A binder for this DUF2188 domain-containing protein from Bacillaceae faced a mixed surface: helices with greasy side chains set among acidic ones, and a polar loop with backbone groups available for hydrogen bonding. Covering the greasy parts of such a site risks stripping water from the charges beside them. Variants of a nanobody were ranked here, each against the best design so far, called the parent. All structures and binding changes were computed predictions, not measurements.

Target: MPWDMKQYPSAFKQLEAPIKKKAIEIGNAMLDDGYKEHDAIPIAISQAKSWYEDTPKKDIEQFYKHGQMKPSKNREKQSSPTLNERNQLVKERTDGWAVQAEGAQKPSHVYKTKKEAVQRAKEIAKNKGTDVKVQ

Starting nanobody: QVQLQESGGGLVQPGGSLRLSCAASGFTFSKYDMYWVRQAPEKGLEWVSTINKKGGTTYYKESVKGRFTVSRDNAKNTLYLQMNSLKPEDAAQYYCATTVIYGSGGRGRYRGQGTQVTVSS

Round 1 made Y110W in the binder's CDR3 loop, where tyrosine rested against target K77. With this mutation, predicted binding was diminished. The variant had no reliable pose, so poor accommodation of the larger ring was only a guess.

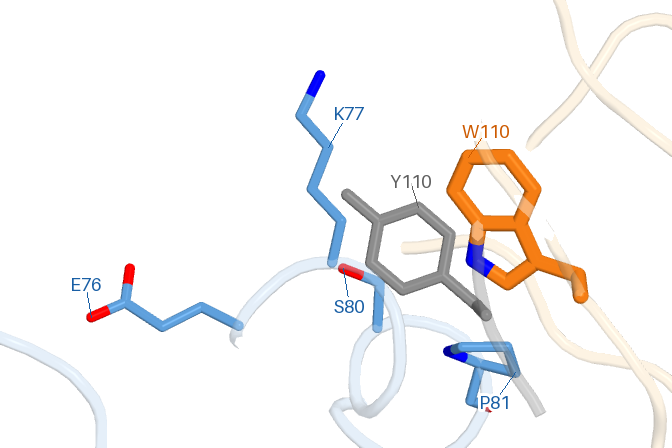
Y110W near target E76, K77 and S80, with the old side chain gray, the new one orange and target residues blue. Each close-up shows one of several predicted models, with close polar atoms joined by dashes; the text goes by what most predictions agree on, which may be fewer bonds.

Round 2 paired I101T with Y110L, replacing residues that touched target W51 and K77, respectively. The result was a looser predicted binder than the parent, with uncertain placement. Both mutations reduced nonpolar surface, and either could have been responsible.

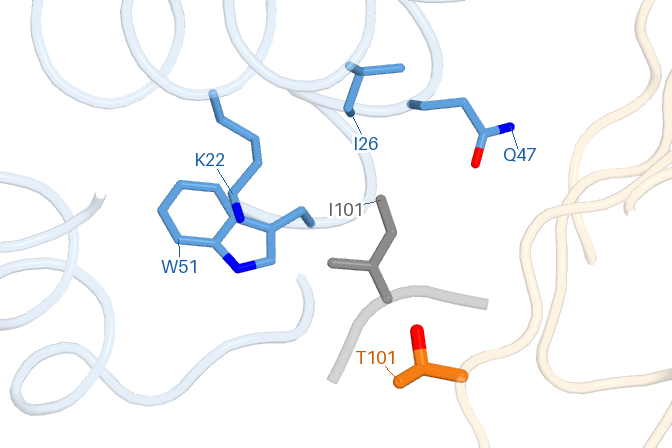
I101T near target I26, Q47 and W51.

Round 3 combined Y35F, at the binder's contact with target I43, and I101L, at its contact with W51. The pair weakened the modelled interaction. No dependable structure showed whether the missing hydroxyl or the altered branching mattered.

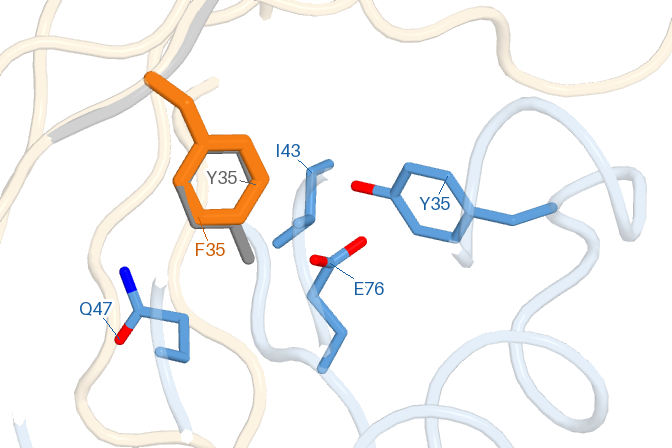
Binder Y35F near target Y35, I43 and Q47.

Round 4 tried T99I and G103P, where threonine lay against target Q47 and glycine grazed W51, T55 and D59. Predicted binding appeared unaffected, and the parent stayed. Isoleucine kept the Q47 contact and proline remained peripheral, consistent with little change.

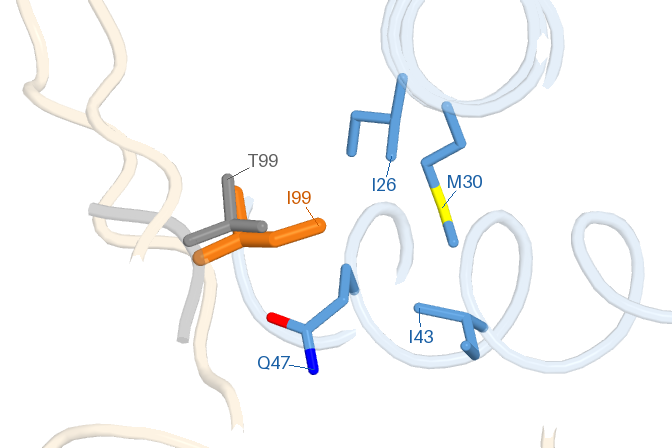
T99I near target I26, M30, I43 and Q47.

Round 5 made R109K. The arginine leaned on target A29 and E76, formed a salt bridge with target D33 and bonded backbone to backbone with K77. The variant was predicted to bind more loosely and could not be placed reliably. Since lysine kept the charge, arginine's reach or its broad guanidinium group probably mattered.

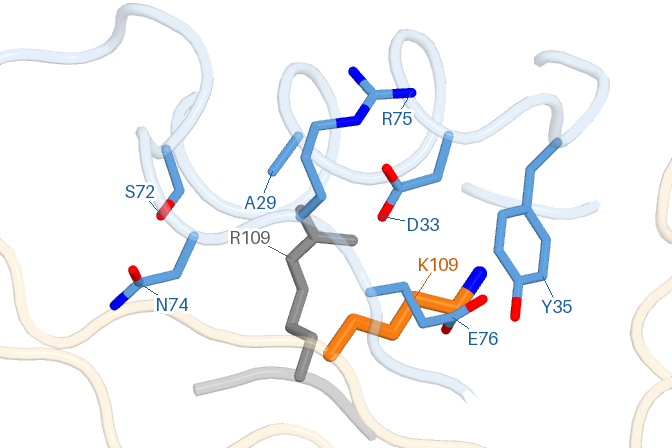
R109K near target A29, D33 and E76.

Round 6 changed the same arginine with R109M and added G26A, at a position without steady target contact. Together they weakened the computed interaction and left the pose unclear. Methionine cannot form a salt bridge, a plausible cause, though G26A was not tested separately.

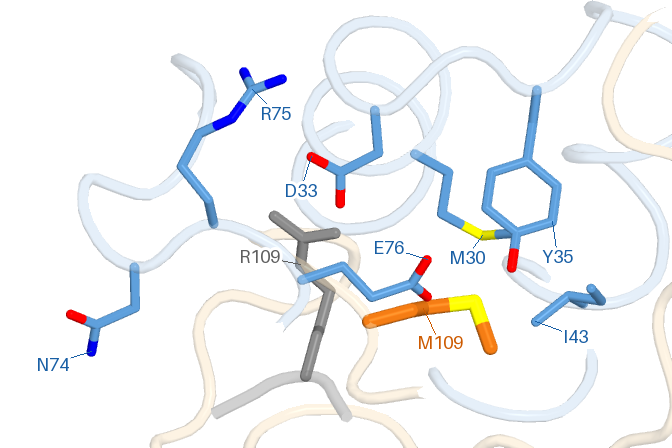
R109M near target M30, D33 and E76.

Round 7 tested I101F, replacing the isoleucine against target W51. In its presence, predicted binding was enhanced, and this variant became the parent. Phenylalanine kept W51 and also reached target I26 and Q47, although binder L45 lost a backbone hydrogen bond to G34. The ring probably filled space between the helices that isoleucine, leucine and threonine were too small to span.

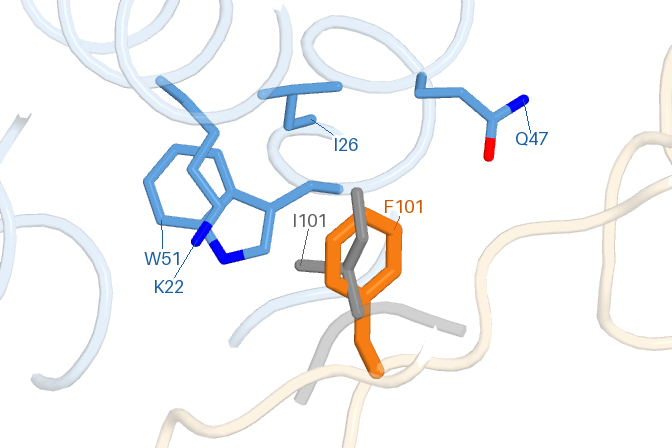
I101F near target K22, I26, Q47 and W51.

Round 8 joined N52H to T99I. Binder N52 had no steady partner, while T99 now both touched and hydrogen bonded to target Q47. The result was a tighter predicted binder, and both mutations were carried forward. H52 brushed target E53 and I99 stayed against Q47. Nearby, binder D33 moved its hydrogen bond from target S46 to Q47, and binder K53 gained one to S50. That rearrangement may have helped, but neither mutation could take sole credit.

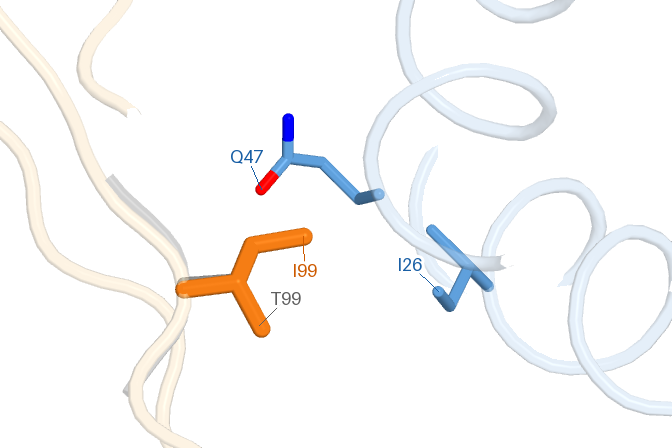
T99I near target I26 and Q47.

Round 9 made T50N and K53S. Binder T50 skimmed target S46 and Q47, while K53 bonded to S50 and formed salt bridges with E53 and D54. The pair weakened the predicted interaction. N50 gained a hydrogen bond to target S46, but S53 hardly reached D54, suggesting that the new bond did not repay the lost charge pairing.

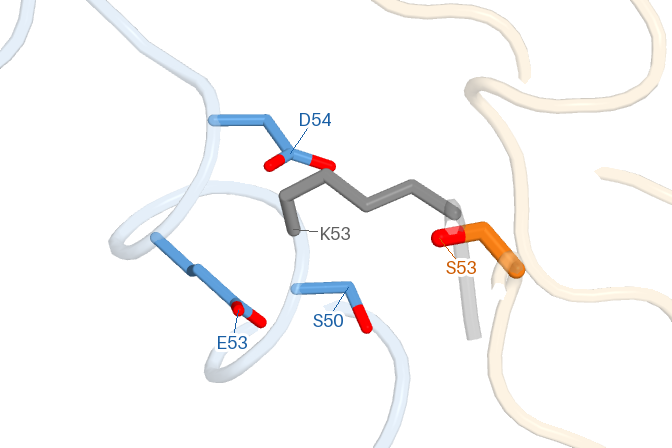
K53S near target S50, E53 and D54.

Round 10 introduced G108Q at a glycine with no lasting target contact. Modelled binding was enhanced, and the mutation was kept. Glutamine hydrogen bonded to target N74 and the backbone of R75, and lay against K77. Its amide apparently suited this polar loop, where binder R107 and R111 also gained hydrogen bonds.

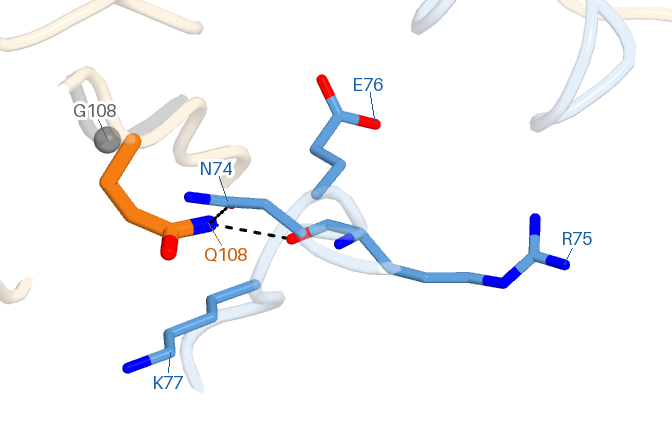
G108Q near target N74, R75, E76 and K77.

Round 11 evaluated R109Y. By now the arginine also touched target M30, bonded to the backbone of A29 and paired with both D33 and E76. The variant was a far looser predicted binder. Tyrosine found no steady contact, so a neutral ring seemed a poor substitute for a flexible cation between two acids.

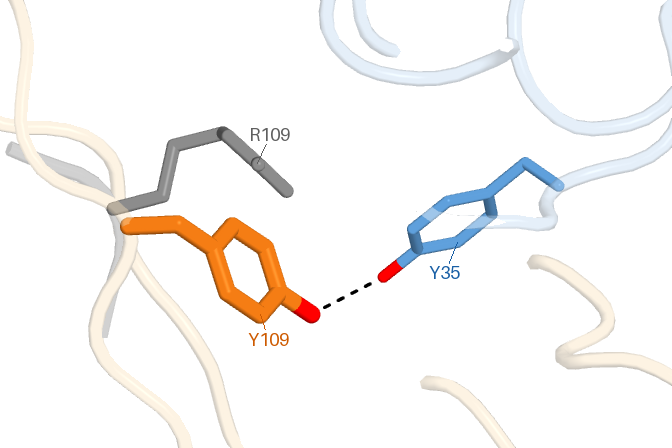
R109Y near target Y35.

Round 12 combined Y35E and Y110H, changing the binder tyrosines against target I43 and K77. They greatly weakened the computed interaction. The pose shifted, H110 had no stable partner, and E35 hydrogen bonded to target Y35, which lost its packing with binder V37 and L45. A charge beside a greasy patch may have been disruptive, as may the lost K77 contact.

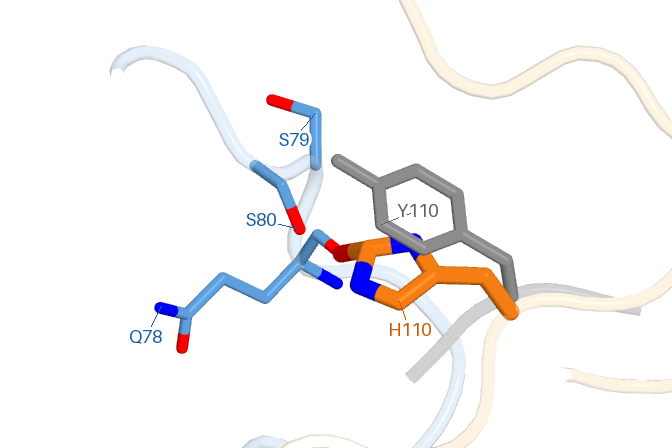
Y110H near target Q78, S79 and S80.

Round 13 paired D33Q, at the binder aspartate bonded to target Q47, with R109V, at the arginine bridging target D33 and E76. Predicted binding was sharply diminished, with no trustworthy pose. Losing the arginine was a likely contributor, given the other substitutions there, but D33Q's share was unknown.

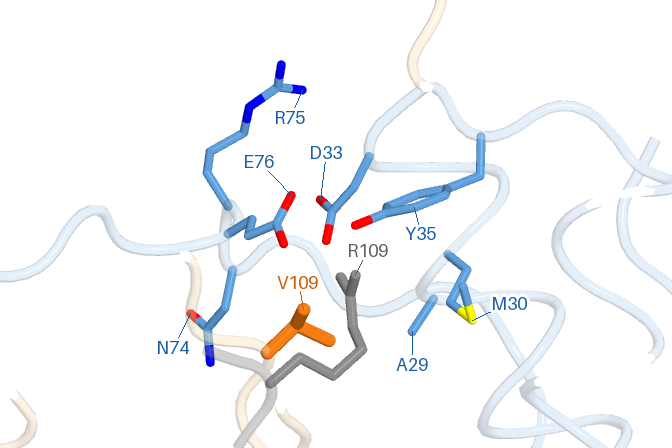
R109V near target A29, M30, D33 and E76.

Round 14 made K53M alone, at the lysine engaging target S50, E53 and D54. This gave a looser binder in the prediction. Methionine still lay against S50 and D54 but made no salt bridges, suggesting that this acidic spot needed charge as well as length.

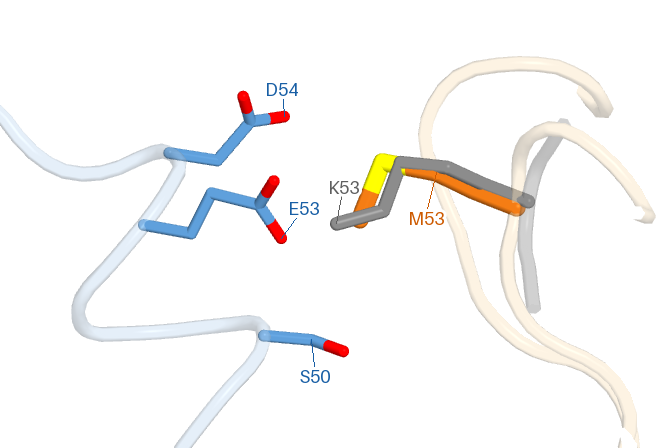
K53M near target S50, E53 and D54.

Round 15 changed that lysine with K53V and added Y35F at the contact with target I43. The combination greatly weakened the modelled interaction, and no clear pose emerged. Valine lacks both charge and reach, though the missing tyrosine hydroxyl may have added to the cost.

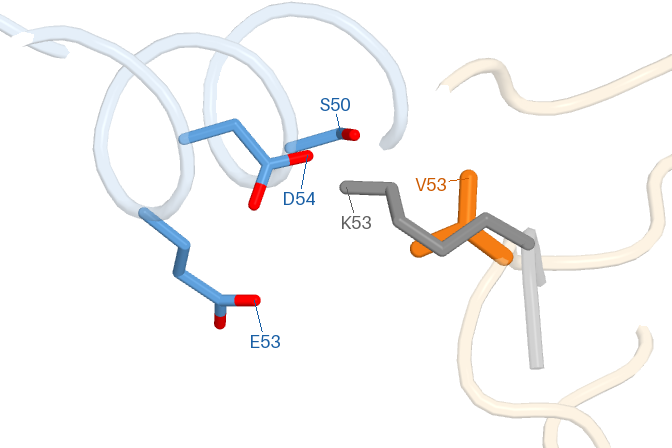
K53V near target S50, E53 and D54.

Round 16 tried D33N and R107L. Binder D33 bonded to target Q47, while R107 touched E25, formed a salt bridge with it and bonded to N74 through its own backbone. With both mutations, predicted binding was enhanced, and the variant became the parent. N33 bonded to the backbone of target S46. L107 gave up the salt bridge but kept its other contacts and added target I26. Extra nonpolar packing may have helped, as may removing a negative charge near an acidic surface.

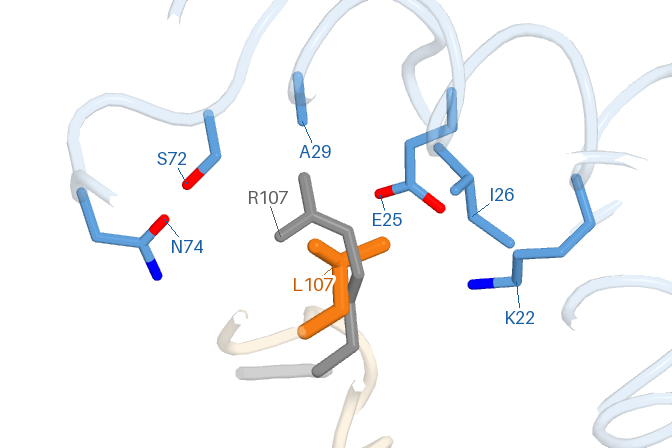
R107L near target E25, I26, A29 and N74.

Round 17 evaluated Y59F, at a tyrosine only just in reach of target S46. The variant was predicted to bind about as tightly as the parent, which was retained. Phenylalanine made no steady contact, so the hydroxyl probably contributed little.

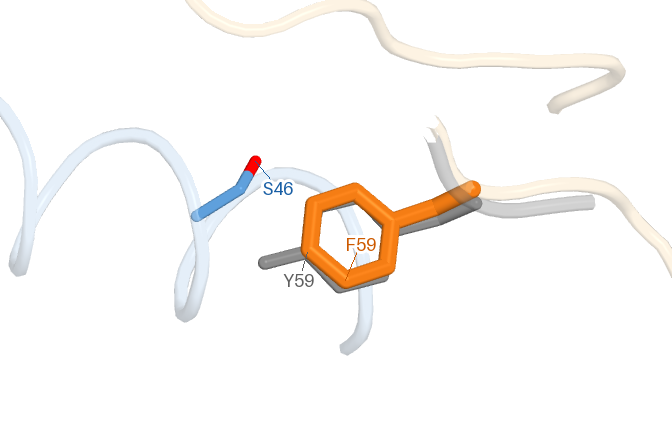
Y59F near target S46.

The best design was the round 16 variant, carrying D33N, N52H, T99I, I101F, R107L and G108Q. It ranked far above the start in predicted binding, with a confidently modelled interface.

Final nanobody: QVQLQESGGGLVQPGGSLRLSCAASGFTFSKYNMYWVRQAPEKGLEWVSTIHKKGGTTYYKESVKGRFTVSRDNAKNTLYLQMNSLKPEDAAQYYCATIVFYGSGGLQRYRGQGTQVTVSS

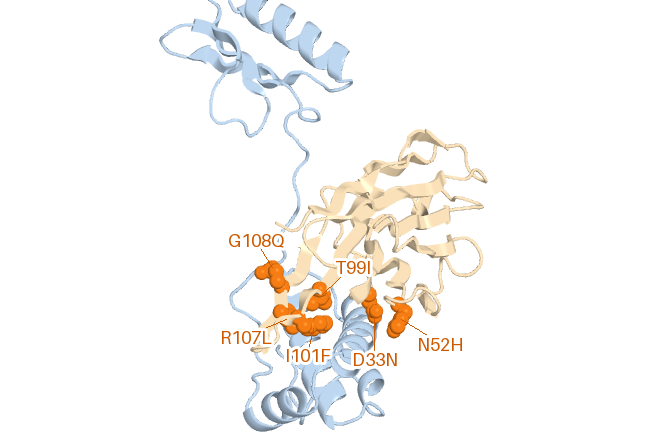
The final complex, with the target pale blue, the binder pale orange and side chains that differ from the start as orange spheres.

The predictions favored a binder that matched each patch's chemistry. The clearest preferences, each supported by a single mutation, were arginine at binder position 109 beside target D33 and E76, lysine at 53 beside E53 and D54, an aromatic ring at 101 against I26, Q47 and W51, and glutamine at 108 for the polar loop. Tyrosine at 110 was also preferred to tryptophan. Leucine at 107, isoleucine at 99, asparagine at 33, histidine at 52 and tyrosine at 35 were supported only by paired changes. The framework supplied further, untested contacts, with binder W47 against target D39, P42 and I43, and R111 pairing with the backbone of K77 and S79.

The changes to avoid, by these predictions, were replacing R109, even with lysine, and removing the charge at binder position 53. Every variant that altered binder Y35 or Y110 also fared worse. Yet the salt bridge from position 107 could be given up in a favored design, so the value of a charge depended on where it sat.